The target was a bacterial DUF7336 domain-containing protein.

Target sequence: MNTVFLLHHVHEFDDGHEDVKLIGVFSTEAFARAAQQKVADLPGFRERPAGFSIDEHQVDDHIGWLEGYVTIQQVGE

Starting antibody Fv, numbered sequentially along each chain: VH: QVQLVQSGAEVKKPGSSVKVSCKASGYDFSDYLHHWVRQAPGQGLEWIGYILAGYGLTEYNQKFKDKATITADESTNTAYMELSSLRSEDTAVYYCARLQGEDDYWGQGTLVTVSS VL: DIQMTQSPSTLSASVGDRVTITCSASSSVLKLHWYQQKPGKAPKLLIYTADELLSGVPARFSGSGSGTEFTLTISSLQPDDFATYYCHQSTLYSDTFGQGTKVEVK

All structures and binding effects described here were computed, and none was measured.

## Mutant 1: light-chain Thr91Ser and Ser94Thr

Both changes were in CDR-L3, where Thr91 made a backbone hydrogen bond to target Lys38 and Ser94 only grazed that lysine. Predicted binding was essentially unchanged, and the starting design remained the running best. Ser91 kept the bond and Thr94 stayed peripheral, as might be expected when a contact runs through the backbone and the side chains differ by only a methyl group.

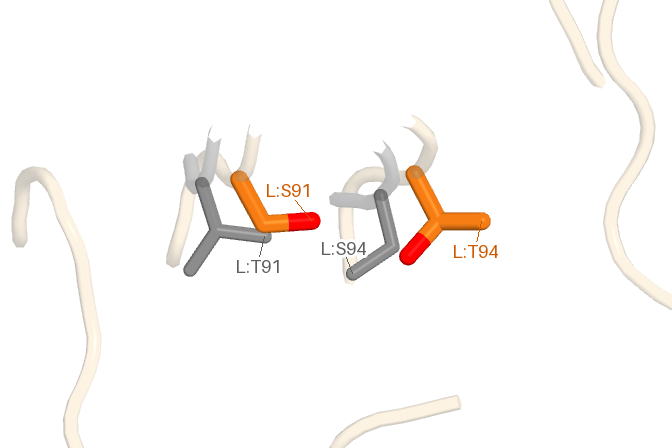
Light-chain Thr91Ser and Ser94Thr, with old side chains gray and new ones orange; target residues, blue in the close-ups, are too distant to appear here. Throughout, dashed lines are the polar contacts of just the one model drawn; a bond that most other predictions lack is treated as absent in the text.

## Mutant 2: light-chain Glu52Gln

Glu52 in CDR-L2 formed a salt bridge with target Arg46. With glutamine there, the modelled interaction was about as strong as before, and the change was not kept. Gln52 had no lasting contact with the target, while heavy-chain Leu52 picked up target Ala34. The salt bridge was probably worth little, as is common for charge pairs exposed to water.

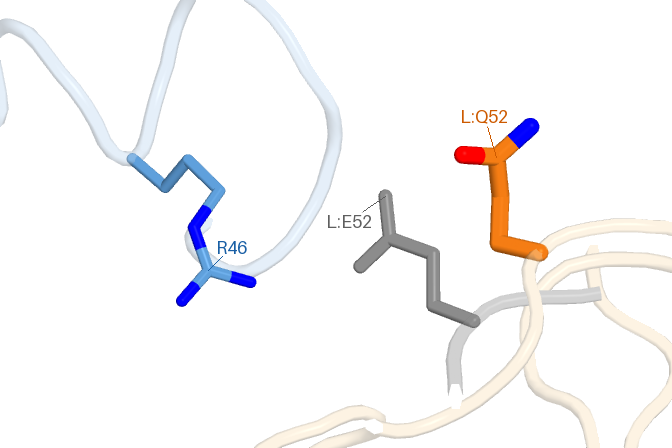
Light-chain Glu52Gln with target Arg46.

## Mutant 3: light-chain Lys31Asn

Lys31 in CDR-L1 paired with target Asp41 and lay against Leu42. The change had no appreciable predicted effect, so the running best stood. The shorter, neutral asparagine lost the salt bridge and merely brushed Leu42, suggesting that this design did not depend on the lysine.

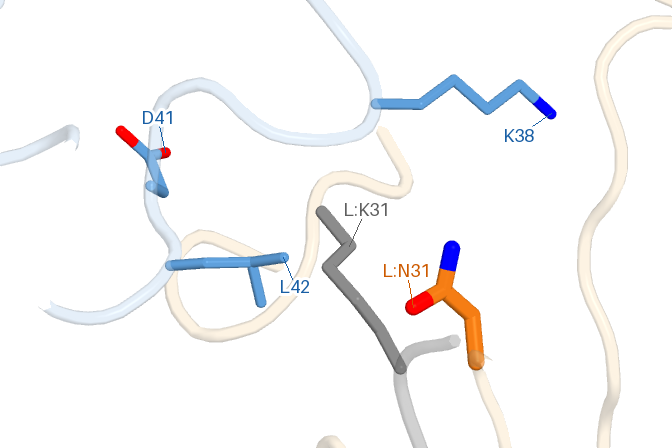
Light-chain Lys31Asn with target Lys38, Asp41 and Leu42.

## Mutant 4: heavy-chain Tyr55Leu

Tyr55 in CDR-H2 covered target Glu29, Ala30 and Arg33 on a helix and hydrogen-bonded to the arginine. By the model, the mutant was far less likely to bind, and it was dropped. No reliable bound arrangement emerged. Leucine has neither a flat ring nor a hydroxyl, so hydrophobicity alone was apparently insufficient on this partly charged patch.

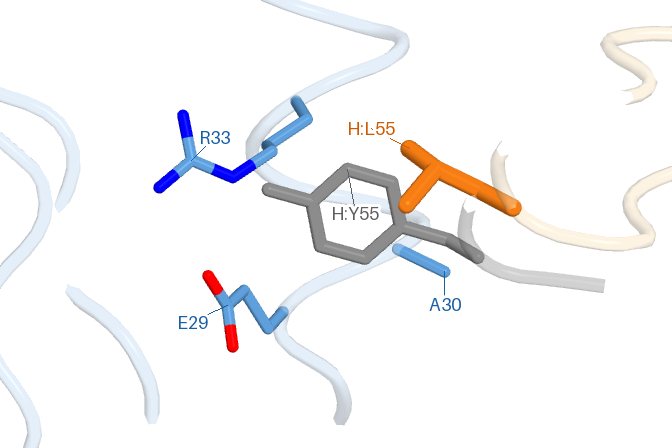
Heavy-chain Tyr55Leu with target Glu29, Ala30 and Arg33.

## Mutant 5: heavy-chain Tyr32Phe and Leu33Thr, light-chain Leu30Met and Thr91Gln

In CDR-H1, Tyr32 skimmed target Gln37, and Leu33 rested against Gln37 and Lys38. Light-chain Leu30 had no regular partner, and Thr91 bonded to target Lys38 through its backbone. The predicted effect was strongly negative, and the set was discarded. The model could not place the antibody with confidence. A smaller, more polar residue at heavy-chain 33 may have weakened the packing, but no change was tested alone.

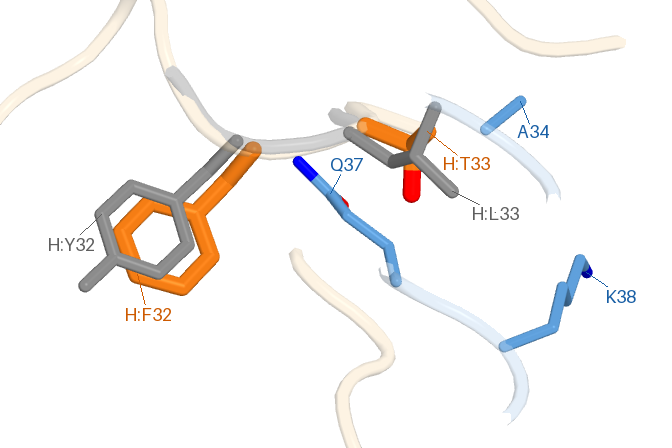
Heavy-chain Leu33Thr and Tyr32Phe with target Ala34, Gln37 and Lys38.

## Mutant 6: heavy-chain Tyr50Asp and Tyr55Lys, light-chain Lys31Thr and Ser94Gln

Heavy-chain Tyr50 in CDR-H2 lightly touched target Ala34 and Lys38, while Tyr55 covered Glu29, Ala30 and Arg33. Light-chain Lys31 contacted target Asp41 and Leu42, and Ser94 sat at the fringe of Lys38. This mutant was predicted to bind much more weakly and was set aside. Its position on the target was uncertain. Losing Tyr55 was a plausible cause given mutant 4, though the other changes could have contributed.

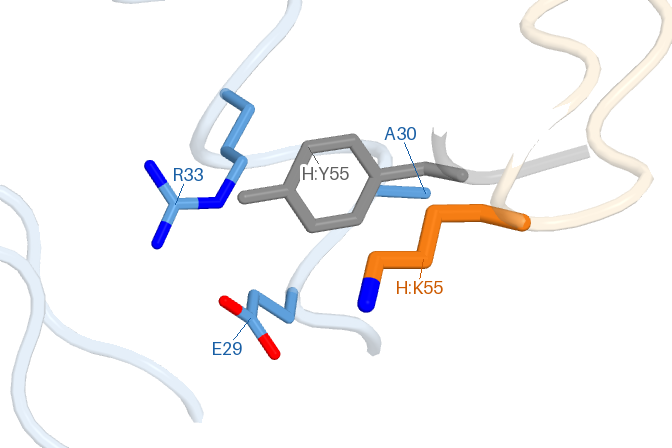
Heavy-chain Tyr55Lys with target Glu29, Ala30 and Arg33.

## Mutant 7: heavy-chain Tyr50Lys and light-chain Ser94Lys

Both original residues made only glancing contact with target Lys38, and Tyr50 also with Ala34. The modelled interaction became much weaker, leaving the running best in place. There was no trustworthy complex to inspect. New positive charges could have repelled target Lys38, or Tyr50 may have supported the surrounding loops in a way its target contacts did not reveal.

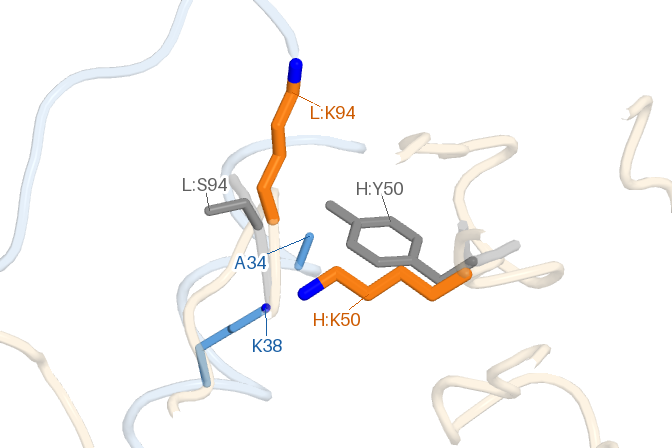
Heavy-chain Tyr50Lys and light-chain Ser94Lys, laid onto the earlier design's pose, with target Ala34 and Lys38.

## Mutant 8: light-chain Ser94Gly

This change removed the CDR-L3 side chain that grazed target Lys38. The mutant was about as likely to bind as before, by the model, and was not carried forward. Gly94 made no consistent contact, and heavy-chain Leu52 again reached target Ala34. The serine side chain seemed dispensable.

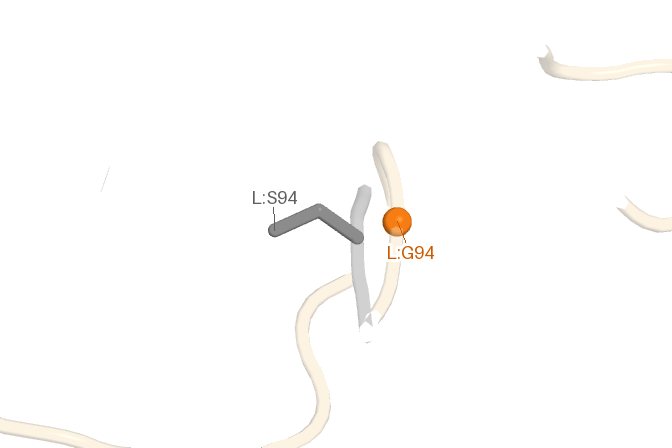
Light-chain Ser94Gly, with no target residue near enough to be drawn.

## Mutant 9: heavy-chain Leu33Ile

Leu33 in CDR-H1 lay against target Gln37 and Lys38. The isoleucine version was predicted to bind more tightly and became the running best. Ile33 contacted Ala34 and Gln37 and added a backbone hydrogen bond to Gln37. Heavy-chain Leu52 also settled against target Ala34, and heavy-chain Gln100 against Gln37. Branching closer to the backbone, with the hydrophobic bulk preserved, probably let the loop sit more snugly on the helix.

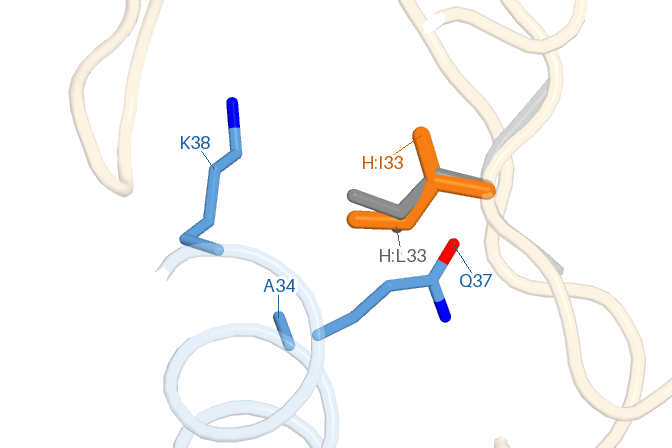
Heavy-chain Leu33Ile with target Ala34, Gln37 and Lys38.

## Mutant 10: heavy-chain His35Tyr and Tyr50Glu, light-chain Tyr48Phe and Ser90Pro

Heavy-chain His35 and Tyr50 bordered target Lys38, with Tyr50 also near Ala34. Light-chain Ser90 in CDR-L3 hydrogen-bonded to that lysine. Light-chain Tyr48, a framework residue that had bonded to target Asp41 at the start, now only skirted Asp41 and Arg46. Together the changes had a large negative predicted effect and were rejected.

Tyr35 gained a hydrogen bond and Glu50 a salt bridge to target Lys38, and Phe48 leaned on Asp41. However, Pro90 lost the serine's bond, and heavy-chain Glu59 left target Phe31. The new partners for the lysine apparently could not make up for what was disturbed.

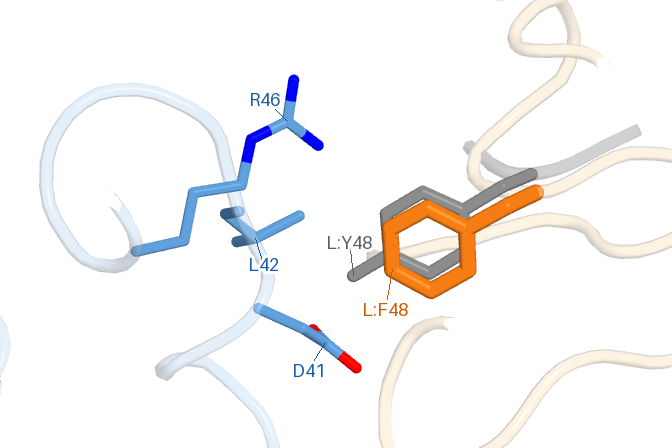
Light-chain Tyr48Phe with target Asp41, Leu42 and Arg46.

## Mutant 11: light-chain Lys31Asn

The change from mutant 3 was now made in the Ile33 design, where Lys31 hydrogen-bonded to the backbone of target Lys38 as well as contacting Asp41 and Leu42. The modelled interaction got weaker, so the running best stayed. Asn31 retained only the bond to the Lys38 backbone. The lost salt bridge and packing seemed to matter more in this background, a reminder that a neutral result need not transfer between designs.

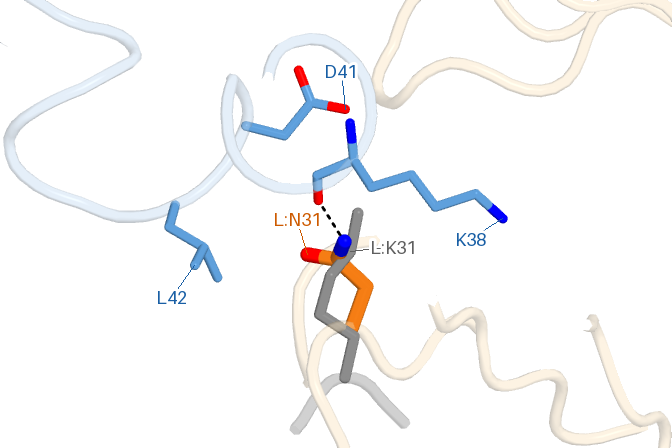
Light-chain Lys31Asn with target Lys38, Asp41 and Leu42.

## Mutant 12: heavy-chain Leu57Gly, light-chain Tyr48Asp, Ser90Val and Tyr93Phe

Heavy-chain Leu57 in CDR-H2 covered target Ala30 and Phe31, and light-chain Tyr93 in CDR-L3 also met Phe31. Light-chain Ser90 bonded to target Lys38, while Tyr48 was loosely beside Asp41 and Arg46. Binding became far less likely by the model, and nothing was kept. No dependable docking was found. Stripping hydrophobic cover, removing the serine hydroxyl and placing an acid near target Asp41 were all possible causes.

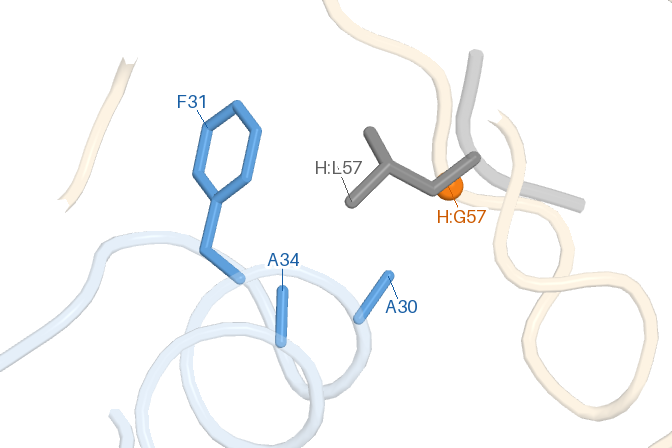
Heavy-chain Leu57Gly with target Ala30, Phe31 and Ala34.

## Mutant 13: heavy-chain Leu52Met, light-chain Tyr48Gln, Glu52Asp and Ser94Thr

Heavy-chain Leu52 in CDR-H2 sat on target Arg33 and Ala34, and light-chain Glu52 paired with Arg46. Light-chain Tyr48 had only slight contact with target Asp41 and Arg46, as did Ser94 with Lys38. The combination was predicted to bind more weakly and was not adopted. Met52 kept the leucine's contacts and extended to Gln37, Asp52 preserved the salt bridge, and the others stayed marginal. The contacts did not explain the decline.

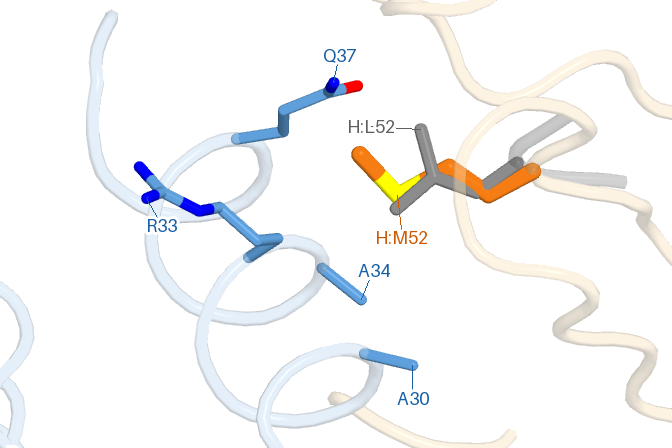
Heavy-chain Leu52Met with target Ala30, Arg33, Ala34 and Gln37.

## Mutant 14: heavy-chain Glu102Arg, light-chain Lys31Asn, Glu52Gln and Thr91Asp

Heavy-chain Glu102 in CDR-H3 had no stable target contact. On the light chain, Lys31 engaged target Lys38, Asp41 and Leu42, Glu52 paired with Arg46, and Thr91 made its backbone bond to Lys38. The predicted effect was positive, and all these changes entered the running best.

Arg102 formed a salt bridge and a backbone hydrogen bond with target Asp41, while heavy-chain Gly101 lost its bond to that residue. Asn31 and Asp91 kept their backbone-mediated bonds with target Lys38, and Gln52 lay against Arg46 and hydrogen-bonded to it. Heavy-chain Gln100 moved from target Gln37 to Lys38, light-chain Leu30 reached Val39, and light-chain Thr49 reached Asp41. Arg102 may have taken over the charge pairing of Lys31, making Asn31 affordable, but no mutant isolated its contribution.

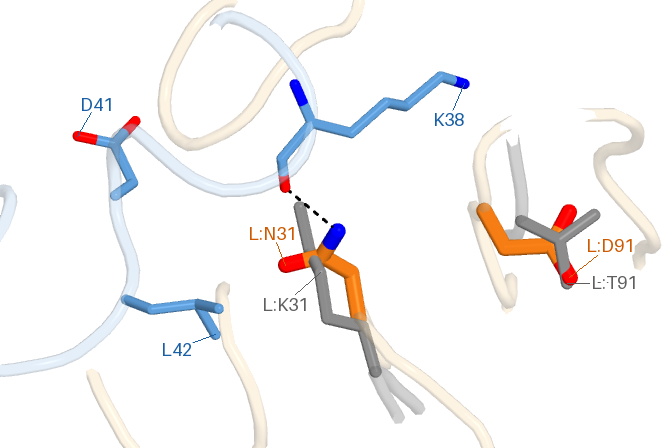
Light-chain Lys31Asn and Thr91Asp with target Lys38, Asp41 and Leu42.

## Mutant 15: light-chain Ser90Pro

Ser90 in CDR-L3 still hydrogen-bonded to target Lys38. With proline in its place, the modelled interaction weakened sharply, and the serine was retained. Pro90 hardly reached the lysine. Heavy-chain Gln100 and light-chain Asn31 also lost contacts with it, and light-chain Tyr48 came off target Asp41. Proline lacks a hydroxyl and constrains the backbone, so it probably unsettled the whole network. This also made it a likely contributor in mutant 10.

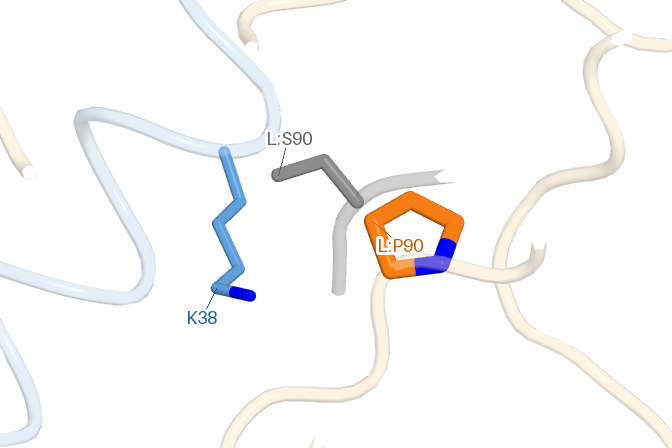
Light-chain Ser90Pro with target Lys38.

## Mutant 16: light-chain Leu92Phe

Leu92 in CDR-L3 nestled among target Phe26, Phe31, Ala34 and Ala35. The mutant was much less likely to bind, by the model, and was discarded. Phe92 kept most of those neighbors but lost Ala34, while heavy-chain Gln100 regained target Gln37. The larger, rigid ring may have fitted this hydrophobic patch poorly, although the contact differences were modest for so large an effect.

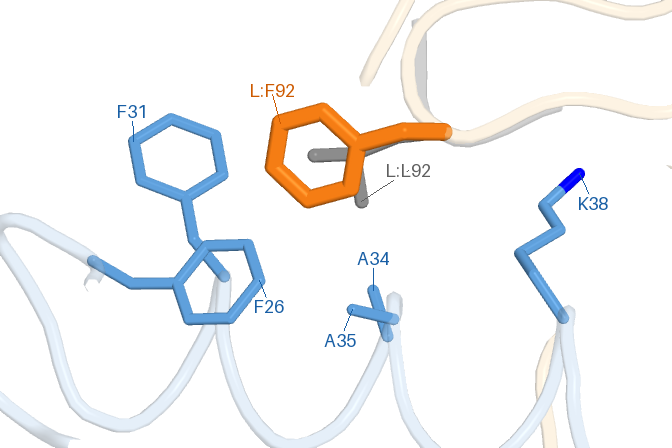
Light-chain Leu92Phe with target Phe26, Phe31, Ala34, Ala35 and Lys38.

## Mutant 17: heavy-chain His34Asn and light-chain Tyr93Arg

Heavy-chain His34 in CDR-H1 had no persistent target contact, and light-chain Tyr93 rested on target Phe31. The modelled interaction got stronger, making this pair part of the running best. Asn34 remained out of contact, and Arg93 still lay against Phe31. Arginine can stack on an aromatic ring through a cation–π interaction, and Asn34 could have acted on loop shape, but the contacts did not show which change helped.

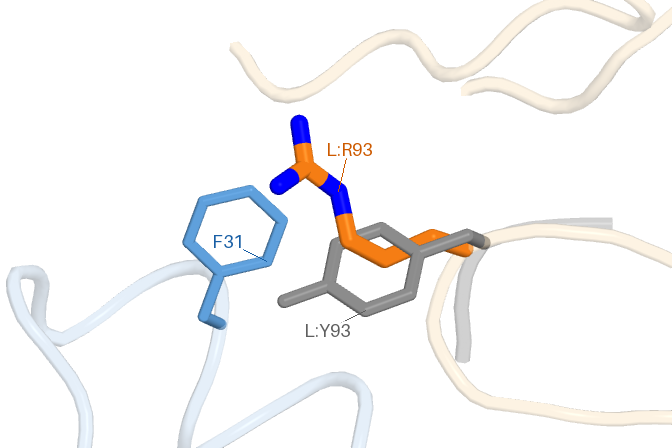
Light-chain Tyr93Arg with target Phe31.

## Mutant 18: heavy-chain Tyr55Lys and Arg102Ile

Tyr55 covered target Glu29, Ala30 and Arg33, with its hydrogen bond to the arginine, and Arg102 held target Asp41. Predicted binding was far weaker, and neither change was kept. Lys55 gained a salt bridge to Glu29 and still touched Ala30 and Arg33, but brought its positive charge close to that arginine. Ile102 scarcely contacted Asp41. Heavy-chain Gly101 recovered its bond to target Asp41, while Gln100 lost a hydrogen bond to Lys38 and touched Gln37. Losing the tyrosine, the charge repulsion and the missing Asp41 salt bridge could each have contributed.

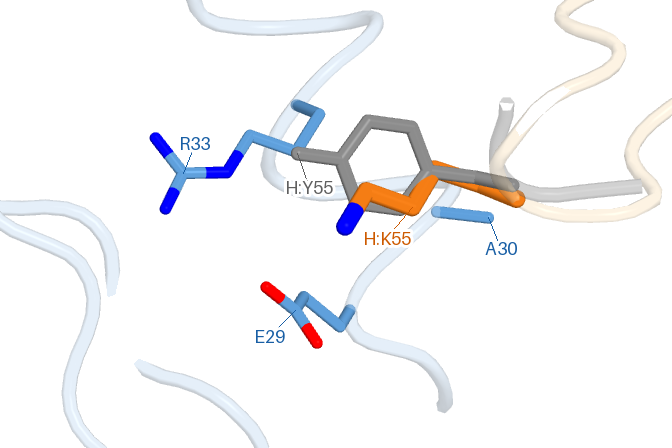
Heavy-chain Tyr55Lys with target Glu29, Ala30 and Arg33.

## The overall best and what the target favored

The overall best was mutant 17, carrying heavy-chain Leu33Ile, His34Asn and Glu102Arg with light-chain Lys31Asn, Glu52Gln, Thr91Asp and Tyr93Arg. It was predicted to bind much more tightly than the starting design, with a confidently modelled interface.

Final sequence: VH: QVQLVQSGAEVKKPGSSVKVSCKASGYDFSDYINHWVRQAPGQGLEWIGYILAGYGLTEYNQKFKDKATITADESTNTAYMELSSLRSEDTAVYYCARLQGRDDYWGQGTLVTVSS VL: DIQMTQSPSTLSASVGDRVTITCSASSSVLNLHWYQQKPGKAPKLLIYTADQLLSGVPARFSGSGSGTEFTLTISSLQPDDFATYYCHQSDLRSDTFGQGTKVEVK

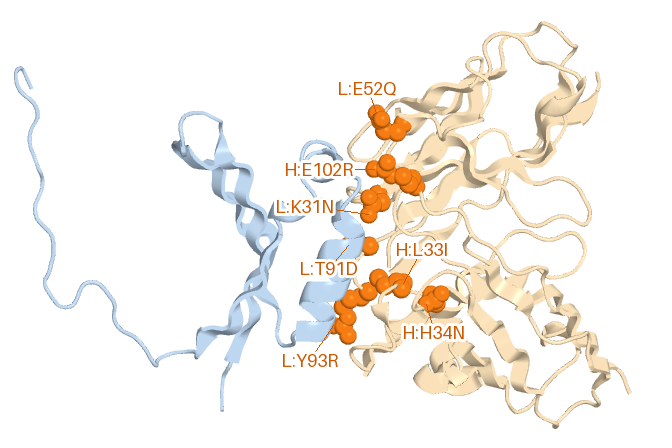
The final complex, with the target pale blue, the antibody pale orange and side chains that differ from the start as orange spheres.

The predictions favored close-fitting cover along the target helix from Glu29 to Val39. That meant tyrosine at heavy-chain 55 over target Glu29, Ala30 and Arg33, isoleucine at heavy-chain 33 against Ala34 and Gln37, and leucine at light-chain 92 by Phe26, Phe31 and Ala35. Heavy-chain Leu52 and Leu57 and light-chain Arg93 completed this surface.

Target Lys38 was the polar hub, held by light-chain Ser90, Asp95, Asn31 and the backbone of Asp91, together with heavy-chain Gln100. Target Asp41 appeared to prefer a positive partner, first light-chain Lys31 and later heavy-chain Arg102, whereas Arg46 did not need a salt bridge.

The predictions argued most directly against leucine at heavy-chain 55, proline at light-chain 90 and phenylalanine at light-chain 92. On evidence from combined changes only, they also discouraged charged replacements for heavy-chain Tyr50 and added lysines near target Arg33 or Lys38.